Student: The target is an SCP domain-containing protein from the willistoni subgroup, possibly just one domain of it, and the binder is a 63-residue minibinder.

Target: MEFCFPTDIAKNDSGFNKDILNEHNRLRQLHGVPDLKLDDELSKGCQAYAEELAVKDKMVHSKGANNGEFGENLAFRTHDLLHCVQSWYDEIELYNFKKGGYQKGTGHFTAVVWKATTRLGVGHKKNEVSKKVYIVARYLPTGNVIGLFAKNVPKPLK

Starting binder: ELTLDEIMKEFREELGDYDDSDDSIVEFFEERRGDFSPEVQELFEKMTFHQAASYLRKELEEQ

Backbone model:
Amino acid sequence: MEFCFPTDIAKNDSGFNKDILNEHNRLRQLHGVPDLKLDDELSKGCQAYAEELAVKDKMVHSKGANNGEFGENLAFRTHDLLHCVQSWYDEIELYNFKKGGYQKGTGHFTAVVWKATTRLGVGHKKNEVSKKVYIVARYLPTGNVIGLFAKNVPKPLK
Amino acid sequence: ELTLDEIMKEFREELGDYDDSDDSIVEFFEERRGDFSPEVQELFEKMTFHQAASYLRKELEEQ
């Protein structure tokens, strides 16, 4: 007699989303900015969009992000899915804190640490053909507002 | 103080040194924001990166 355990469901959306939240908050604490809270409604939108991206097998920002309705970070990975947050954050290496403002190649980092953002939504979906897992993070209030970078992207605490 | 038309003219003249990605277009304008008229500065400072990129692309296409 064999017992089957639930497969693949052990990586449920709430567990993954919480892990992504915890990685955000670890990195935000390095900058002395408040922790985010996971938002279930925002996460529903993230999940729907991750499913859309996975079907398309293509990484493109949503209409809502382009219209400024929320901040949005996208990634795809085939393994070590939680590392997407560190990969977004690592753009800090390109960011000049004395200059402020938007800087090329740093938009994922600034979204992660945006001080005024309070809520996080998360979703993910695997394309079974390409094996890419599409990961969607959304931020409310939106970050990356042209005039507000210096106020919202403080340098790390020392 | 530069008007938007003057700024877009400068960007077109320097396009060979910049790719036309959203990143490059917005960075070009951020580096020169202190030179803009107050009206142009106020217009962009409330936009997100994506809104600014979309706006500037439309301006490039219309001239």
């Amino acid at each position: 007699m064999e017992f089957c355990f639930p497969t693949d469901i052990a990586k449920n959306d709430s567990g993954f989303n919480k892990d992504i939240l915890n990685e955000h908050n670890r990195l935000r604490q390095l900058h002395g900015v408040p922790d985010l809270k996971l938002d279930d409604e925002l996460s529903k939108g993230c999940q729907a969009y991750a499913e859309e991206l996975a079907v398309k097998d293509k990484m493109v920002h949503s209409k809502g992000a382009n219209n400024g309705e929320f901040g949005e970070n996208l990634a795809f990975r085939t393994h070590d899915l939680l590392h997407c947050v560190q990969s977004w954050y690592d753009e800090i290496e390109l960011y000049n804190f004395k200059k402020g403002g938007y800087q090329k190649g740093t938009g994922h980092f600034t979204a992660v640490v945006w001080k005024a953002t309070t809520r996080l939504g998360v979703g993910h979906k695997k394309n079974e053909v390409s094996k890419k897992v599409y990961i969607v993070a959304r931020y409310l209030p939106t970050g990356n507002v042209i005039g507000l970078f210096a106020k919202n992207v403080p340098k790390p605490l020392k | 103080e530069l008007t938007l038309d003057e700024i877009m003219k400068e960007f077109r003249e320097e396009l060979g040194d910049y790719d036309d990605s959203d990143d490059s277009i917005v960075e070009f304008f951020e580096e020169r924001r202190g030179d803009f008229s107050p009206e142009v500065q106020e217009l962009f400072e409330k936009m997100t990166f994506h809104q600014a990129a979309s706006y500037l692309r439309k301006e490039l296409e219309e001239q």

Where does the binder sit?

Tutor: Mostly on target loops, around His61, Lys99 to Gly105 and Thr142 to Gly147, plus a helical stretch from Ala65 to Asn67. All the structures and effects on binding here are computed, not measured.

Student: Is serine in place of the binder's Asp19 harmful or helpful?

Tutor: Neither; it is predicted to be roughly neutral. This loop residue loses its salt bridge to the target's Lys104, a bond that therefore seems dispensable. The starting design remains the current lead.

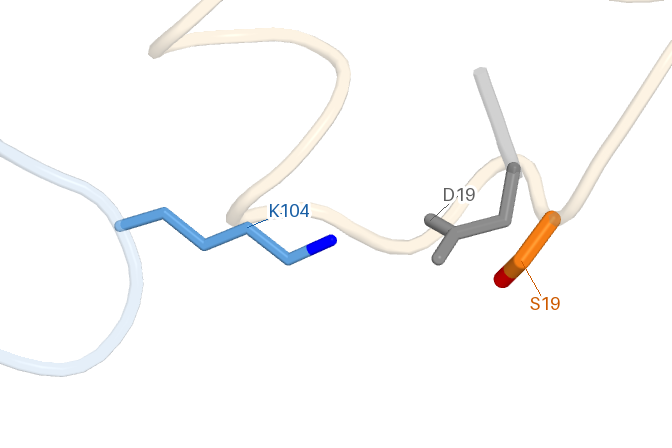
Serine in place of Asp19 near the target's Lys104, with the old side chain gray, the new one orange and target residues blue. Throughout, dashed lines are the polar contacts of just the one model drawn; the text follows the consensus of the predictions, so the two can differ.

Student: What should I expect from glutamate in place of Asp23?

Tutor: Binding is predicted to improve, so this mutant becomes the current lead. In helix 2, aspartate hydrogen-bonds to the target's Tyr102 and rests against Lys104. Glutamate lies against both and hydrogen-bonds to the Gly105 backbone, so its extra reach may help.

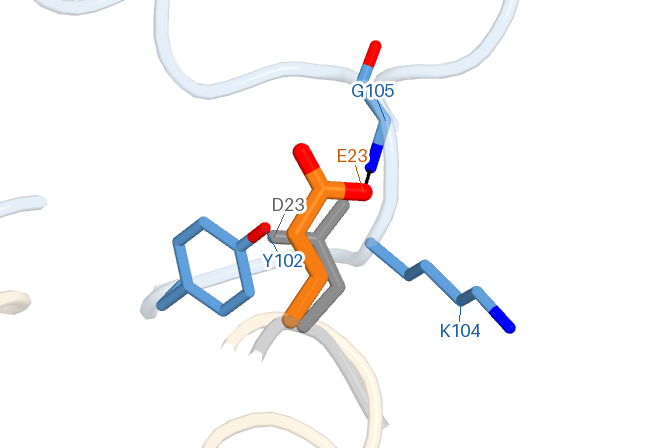
Glutamate in place of Asp23, with the target's Tyr102, Lys104 and Gly105.

Student: What's the likely effect of phenylalanine in place of Met47?

Tutor: Likely no real change, and methionine stays. Either loop residue makes a backbone-to-backbone hydrogen bond with the target's Ile146, which needs no particular side chain.

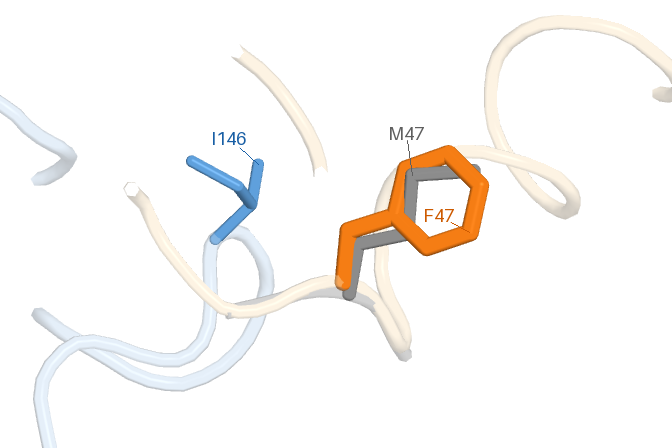
Phenylalanine in place of Met47, with the target's Ile146.

Student: How would you describe the impact of lysine in place of Arg33?

Tutor: Negligible, most likely, so arginine remains. From helix 2 it only grazes the target's Ile146 and Gly147, and lysine, also positive, grazes Ile146.

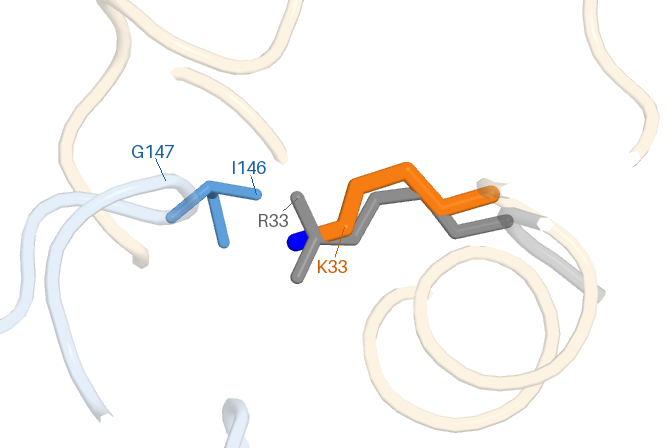
Lysine in place of Arg33, with the target's Ile146 and Gly147.

Student: Does lysine in place of Ser54 help or harm?

Tutor: Neither, by prediction, and it isn't kept. Serine, in helix 4, has no lasting target contact, and lysine merely brushes the target's Asn67.

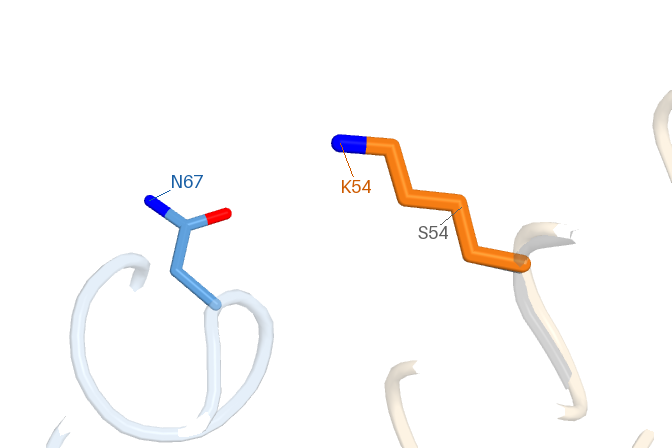
Lysine in place of Ser54, with the target's Asn67.

Student: How should phenylalanine in place of Lys46 compare with the current lead?

Tutor: Binding is expected to be impaired, so lysine stays. This helix 3 residue hardly meets the target's Val145, and the mutant cannot be placed reliably, so contacts offer no explanation.

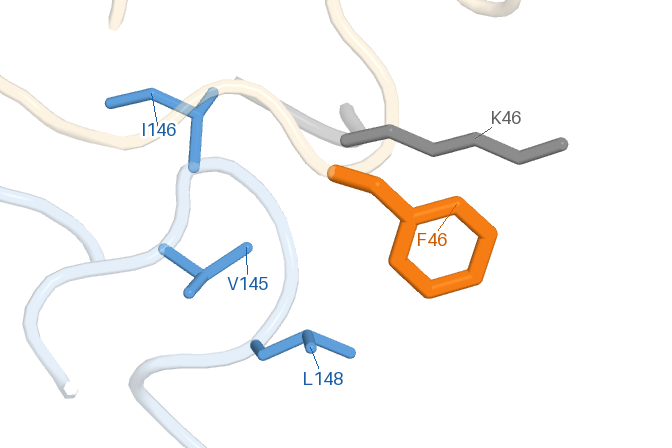
Phenylalanine in place of Lys46, with the target's Val145, Ile146 and Leu148.

Student: What's the likely effect of aspartate in place of Glu45?

Tutor: A predicted gain in binding, giving a new current lead. Both helix 3 residues sit against the target's Gly147 and share a backbone hydrogen bond with it, while the binder's Glu30 loses contact with the target's Ile146. The shorter acid may fit better, though the contacts don't show why.

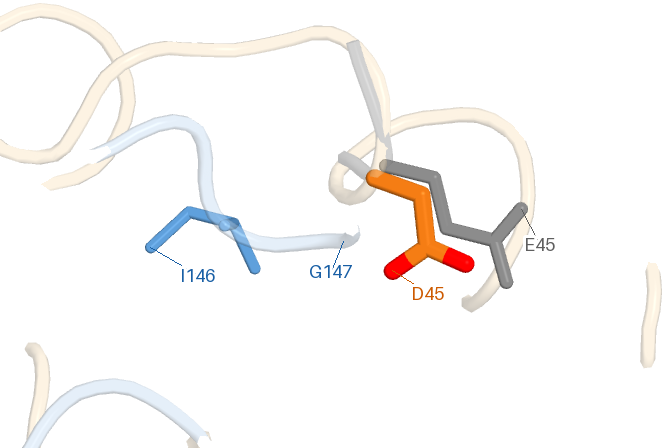
Aspartate in place of Glu45, with the target's Ile146 and Gly147.

Student: What impact does tyrosine in place of Phe49 have?

Tutor: Negative, most likely, and it is dropped. In helix 4, either ring meets the target's Tyr102, and the backbone bond to Asn144 persists. Tyrosine also presses on Asn144, and the binder's Gln51 reaches the target's Gly68. However, the binder's Glu27 and Glu30 lose hydrogen bonds to the target backbone, and its His50 leaves the target's Ala65. Accommodating the hydroxyl may shift the binder.

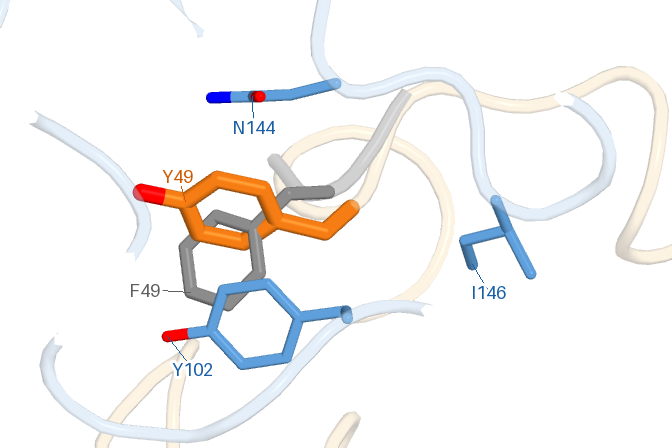
Tyrosine in place of Phe49, with the target's Tyr102, Asn144 and Ile146.

Student: Is phenylalanine in place of Glu23 harmful or helpful?

Tutor: Very harmful, by prediction, so glutamate stays. It lies against the target's Tyr102 and Lys104, whereas the mutant has no dependable modelled position. A bulky, uncharged ring plausibly suits that lysine's surroundings less than either acid.

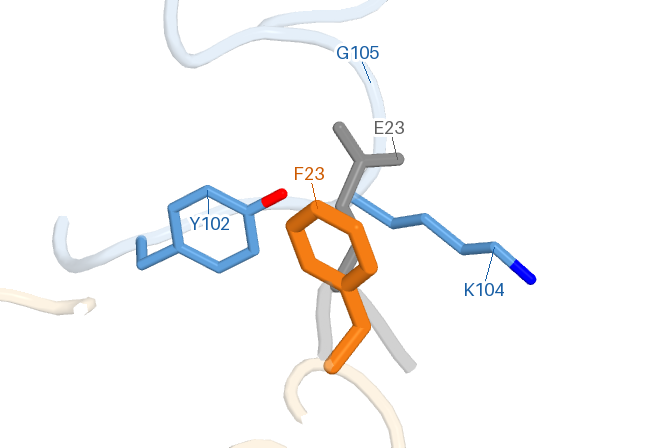
Phenylalanine in place of Glu23, with the target's Tyr102, Lys104 and Gly105.

Student: What is the expected outcome of leucine in place of Ala52?

Tutor: Likely comparable to the current lead, which stands. Both helix 4 residues touch the target's Ile146. The binder's Gln51 gains contact with the target's Gly68, but Glu27 and Glu31 of the binder lose their bonds to the target's Lys104 and Lys99, respectively.

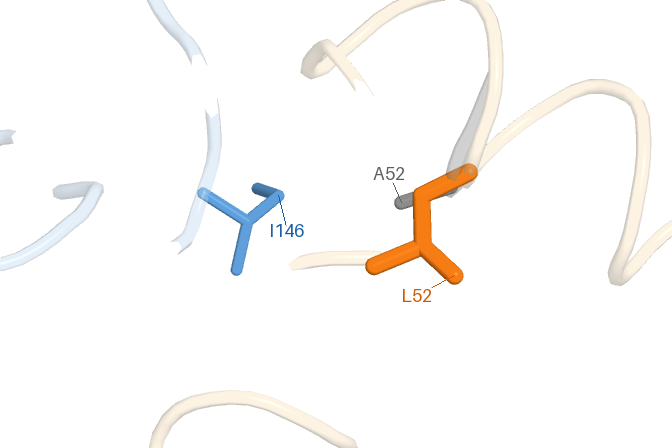
Leucine in place of Ala52, with the target's Ile146.

Student: What's the likely effect of valine in place of Glu30?

Tutor: A predicted gain in binding, and the substitution is carried forward. Glutamate, in helix 2, touches the target's Tyr102 and hydrogen-bonds to its backbone. Valine instead nestles against the target's Ile146, a hydrophobic pairing that may explain the gain. The binder's Glu27 and Gln51 also pick up the target's Tyr102 and Gly68, respectively.

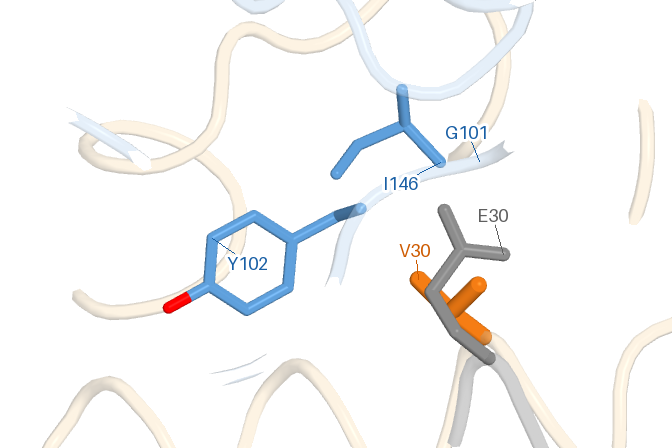
Valine in place of Glu30, with the target's Gly101, Tyr102 and Ile146.

Student: How would you describe the impact of valine in place of Asp45?

Tutor: Strongly negative, most likely, so aspartate remains. The packing and backbone bond with the target's Gly147 persist, leaving the loss unexplained. Valine's branching may disfavor the local backbone shape.

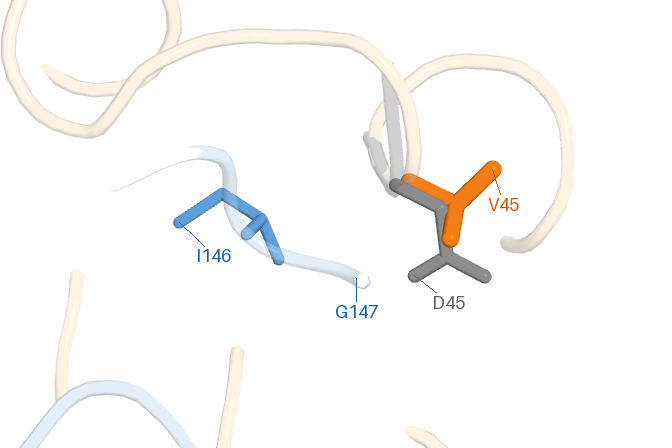
Valine in place of Asp45, with the target's Ile146 and Gly147.

Student: Is arginine in place of Ser54 harmful or helpful?

Tutor: Roughly neutral, by prediction, and serine stays. Where serine has no steady partner, arginine leans on the target's Asn66 and hydrogen-bonds to its backbone and to Asn67. Immobilizing and desolvating a long side chain may cancel the benefit.

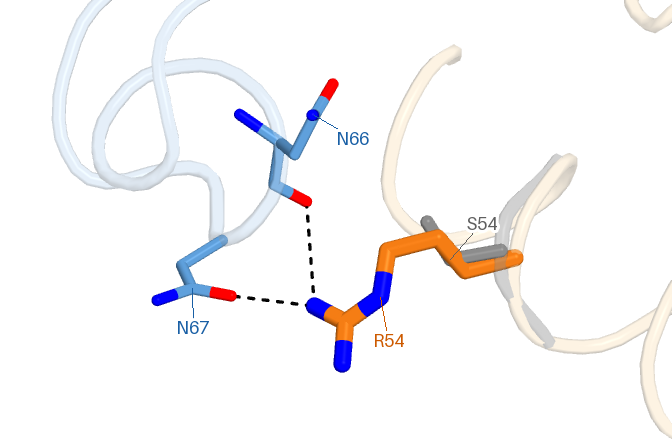
Arginine in place of Ser54, with the target's Asn66 and Asn67.

Student: What should I expect from lysine in place of Ser24?

Tutor: Binding is predicted to suffer, so it is set aside. This helix 2 position loses its hydrogen bond to the target's Lys104. The binder's Asp19 also loses its salt bridge, and its Glu27 leaves the target's Tyr102. Repulsion between the two lysines is a plausible cause.

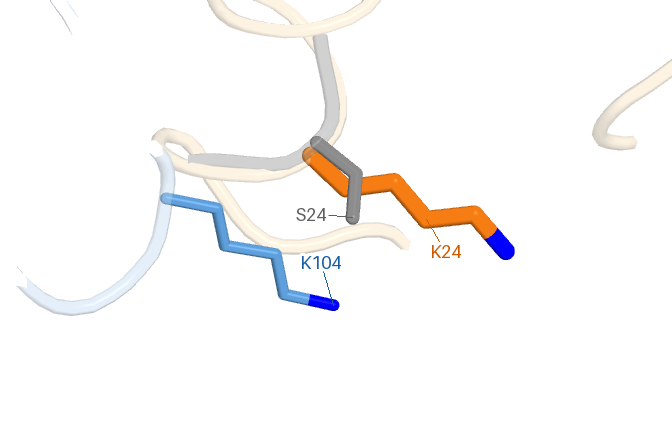
Lysine in place of Ser24, with the target's Lys104.

Student: What's the likely effect of valine in place of Phe36?

Tutor: Likely a gain, making this mutant the current lead. Neither loop residue steadily touches the target, and the binder's Ser24 loses its bond to the target's Lys104. Contacts don't explain the gain, which may arise within the binder's fold.

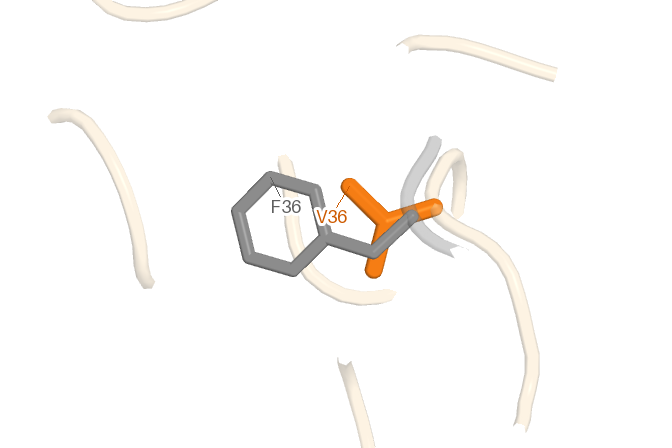
Valine in place of Phe36, with no target residue close enough to draw.

Student: What impact does lysine in place of Asp45 have?

Tutor: Negative, most likely, and aspartate is retained. Lysine keeps the backbone bond to the target's Gly147 but no longer rests against it, while the binder's Glu23 gains contact with the target's Tyr102. The looser fit or reversed charge may be responsible.

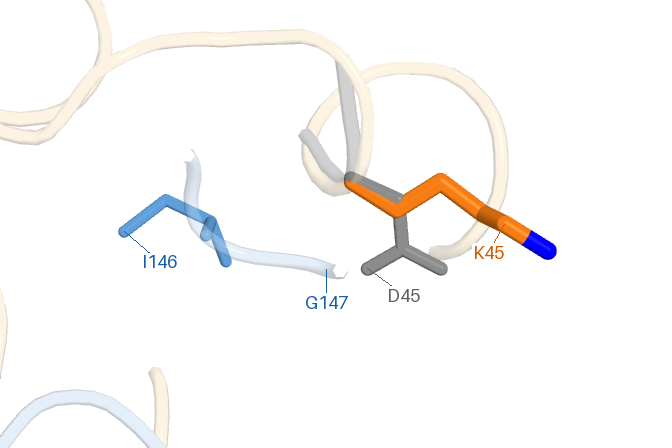
Lysine in place of Asp45, with the target's Ile146 and Gly147.

Student: Which design comes out best overall?

Tutor: The one carrying Glu23, Val30, Val36 and Asp45. It is predicted to bind far better than the start, with a confidently modelled interface.

Final binder: ELTLDEIMKEFREELGDYDDSDESIVEFFVERRGDVSPEVQELFDKMTFHQAASYLRKELEEQ

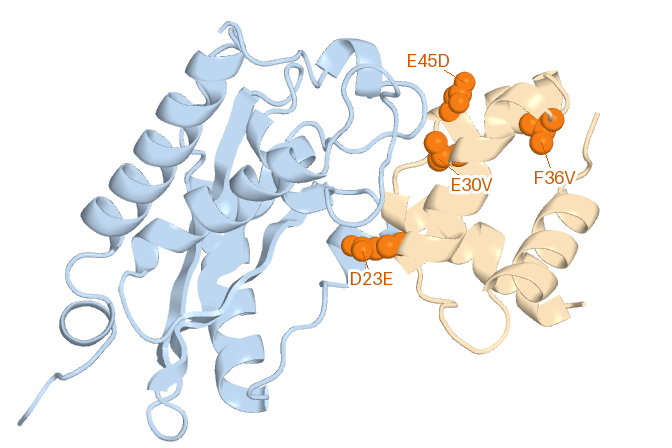
The final complex, with the target pale blue, the binder pale orange and side chains that differ from the start as orange spheres.

Student: So what does this target want from a binder?

Tutor: The predictions favor nonpolar side chains on two target residues: Tyr102, met by the binder's Val26 and Phe49, and Ile146, met by its Val30 and Ala52. The binder's Asp45, Met47 and Phe49 pair backbone to backbone with the target's Gly147, Ile146 and Asn144. Binder acids at 19, 27 and 31 face the target's Lys104 and Lys99, though Asp19 seems optional, and the binder's polar His50 and Gln51 cover the target's helical stretch.

Among the binder residues tried, they also favor aspartate at 45, valine at 36 and glutamate at 23, although the last two have no steady target contact in the final model. They disfavor phenylalanine at 23 or 46, tyrosine at 49, lysine at 24, and valine or lysine at 45, and show no benefit from extra contacts at 54.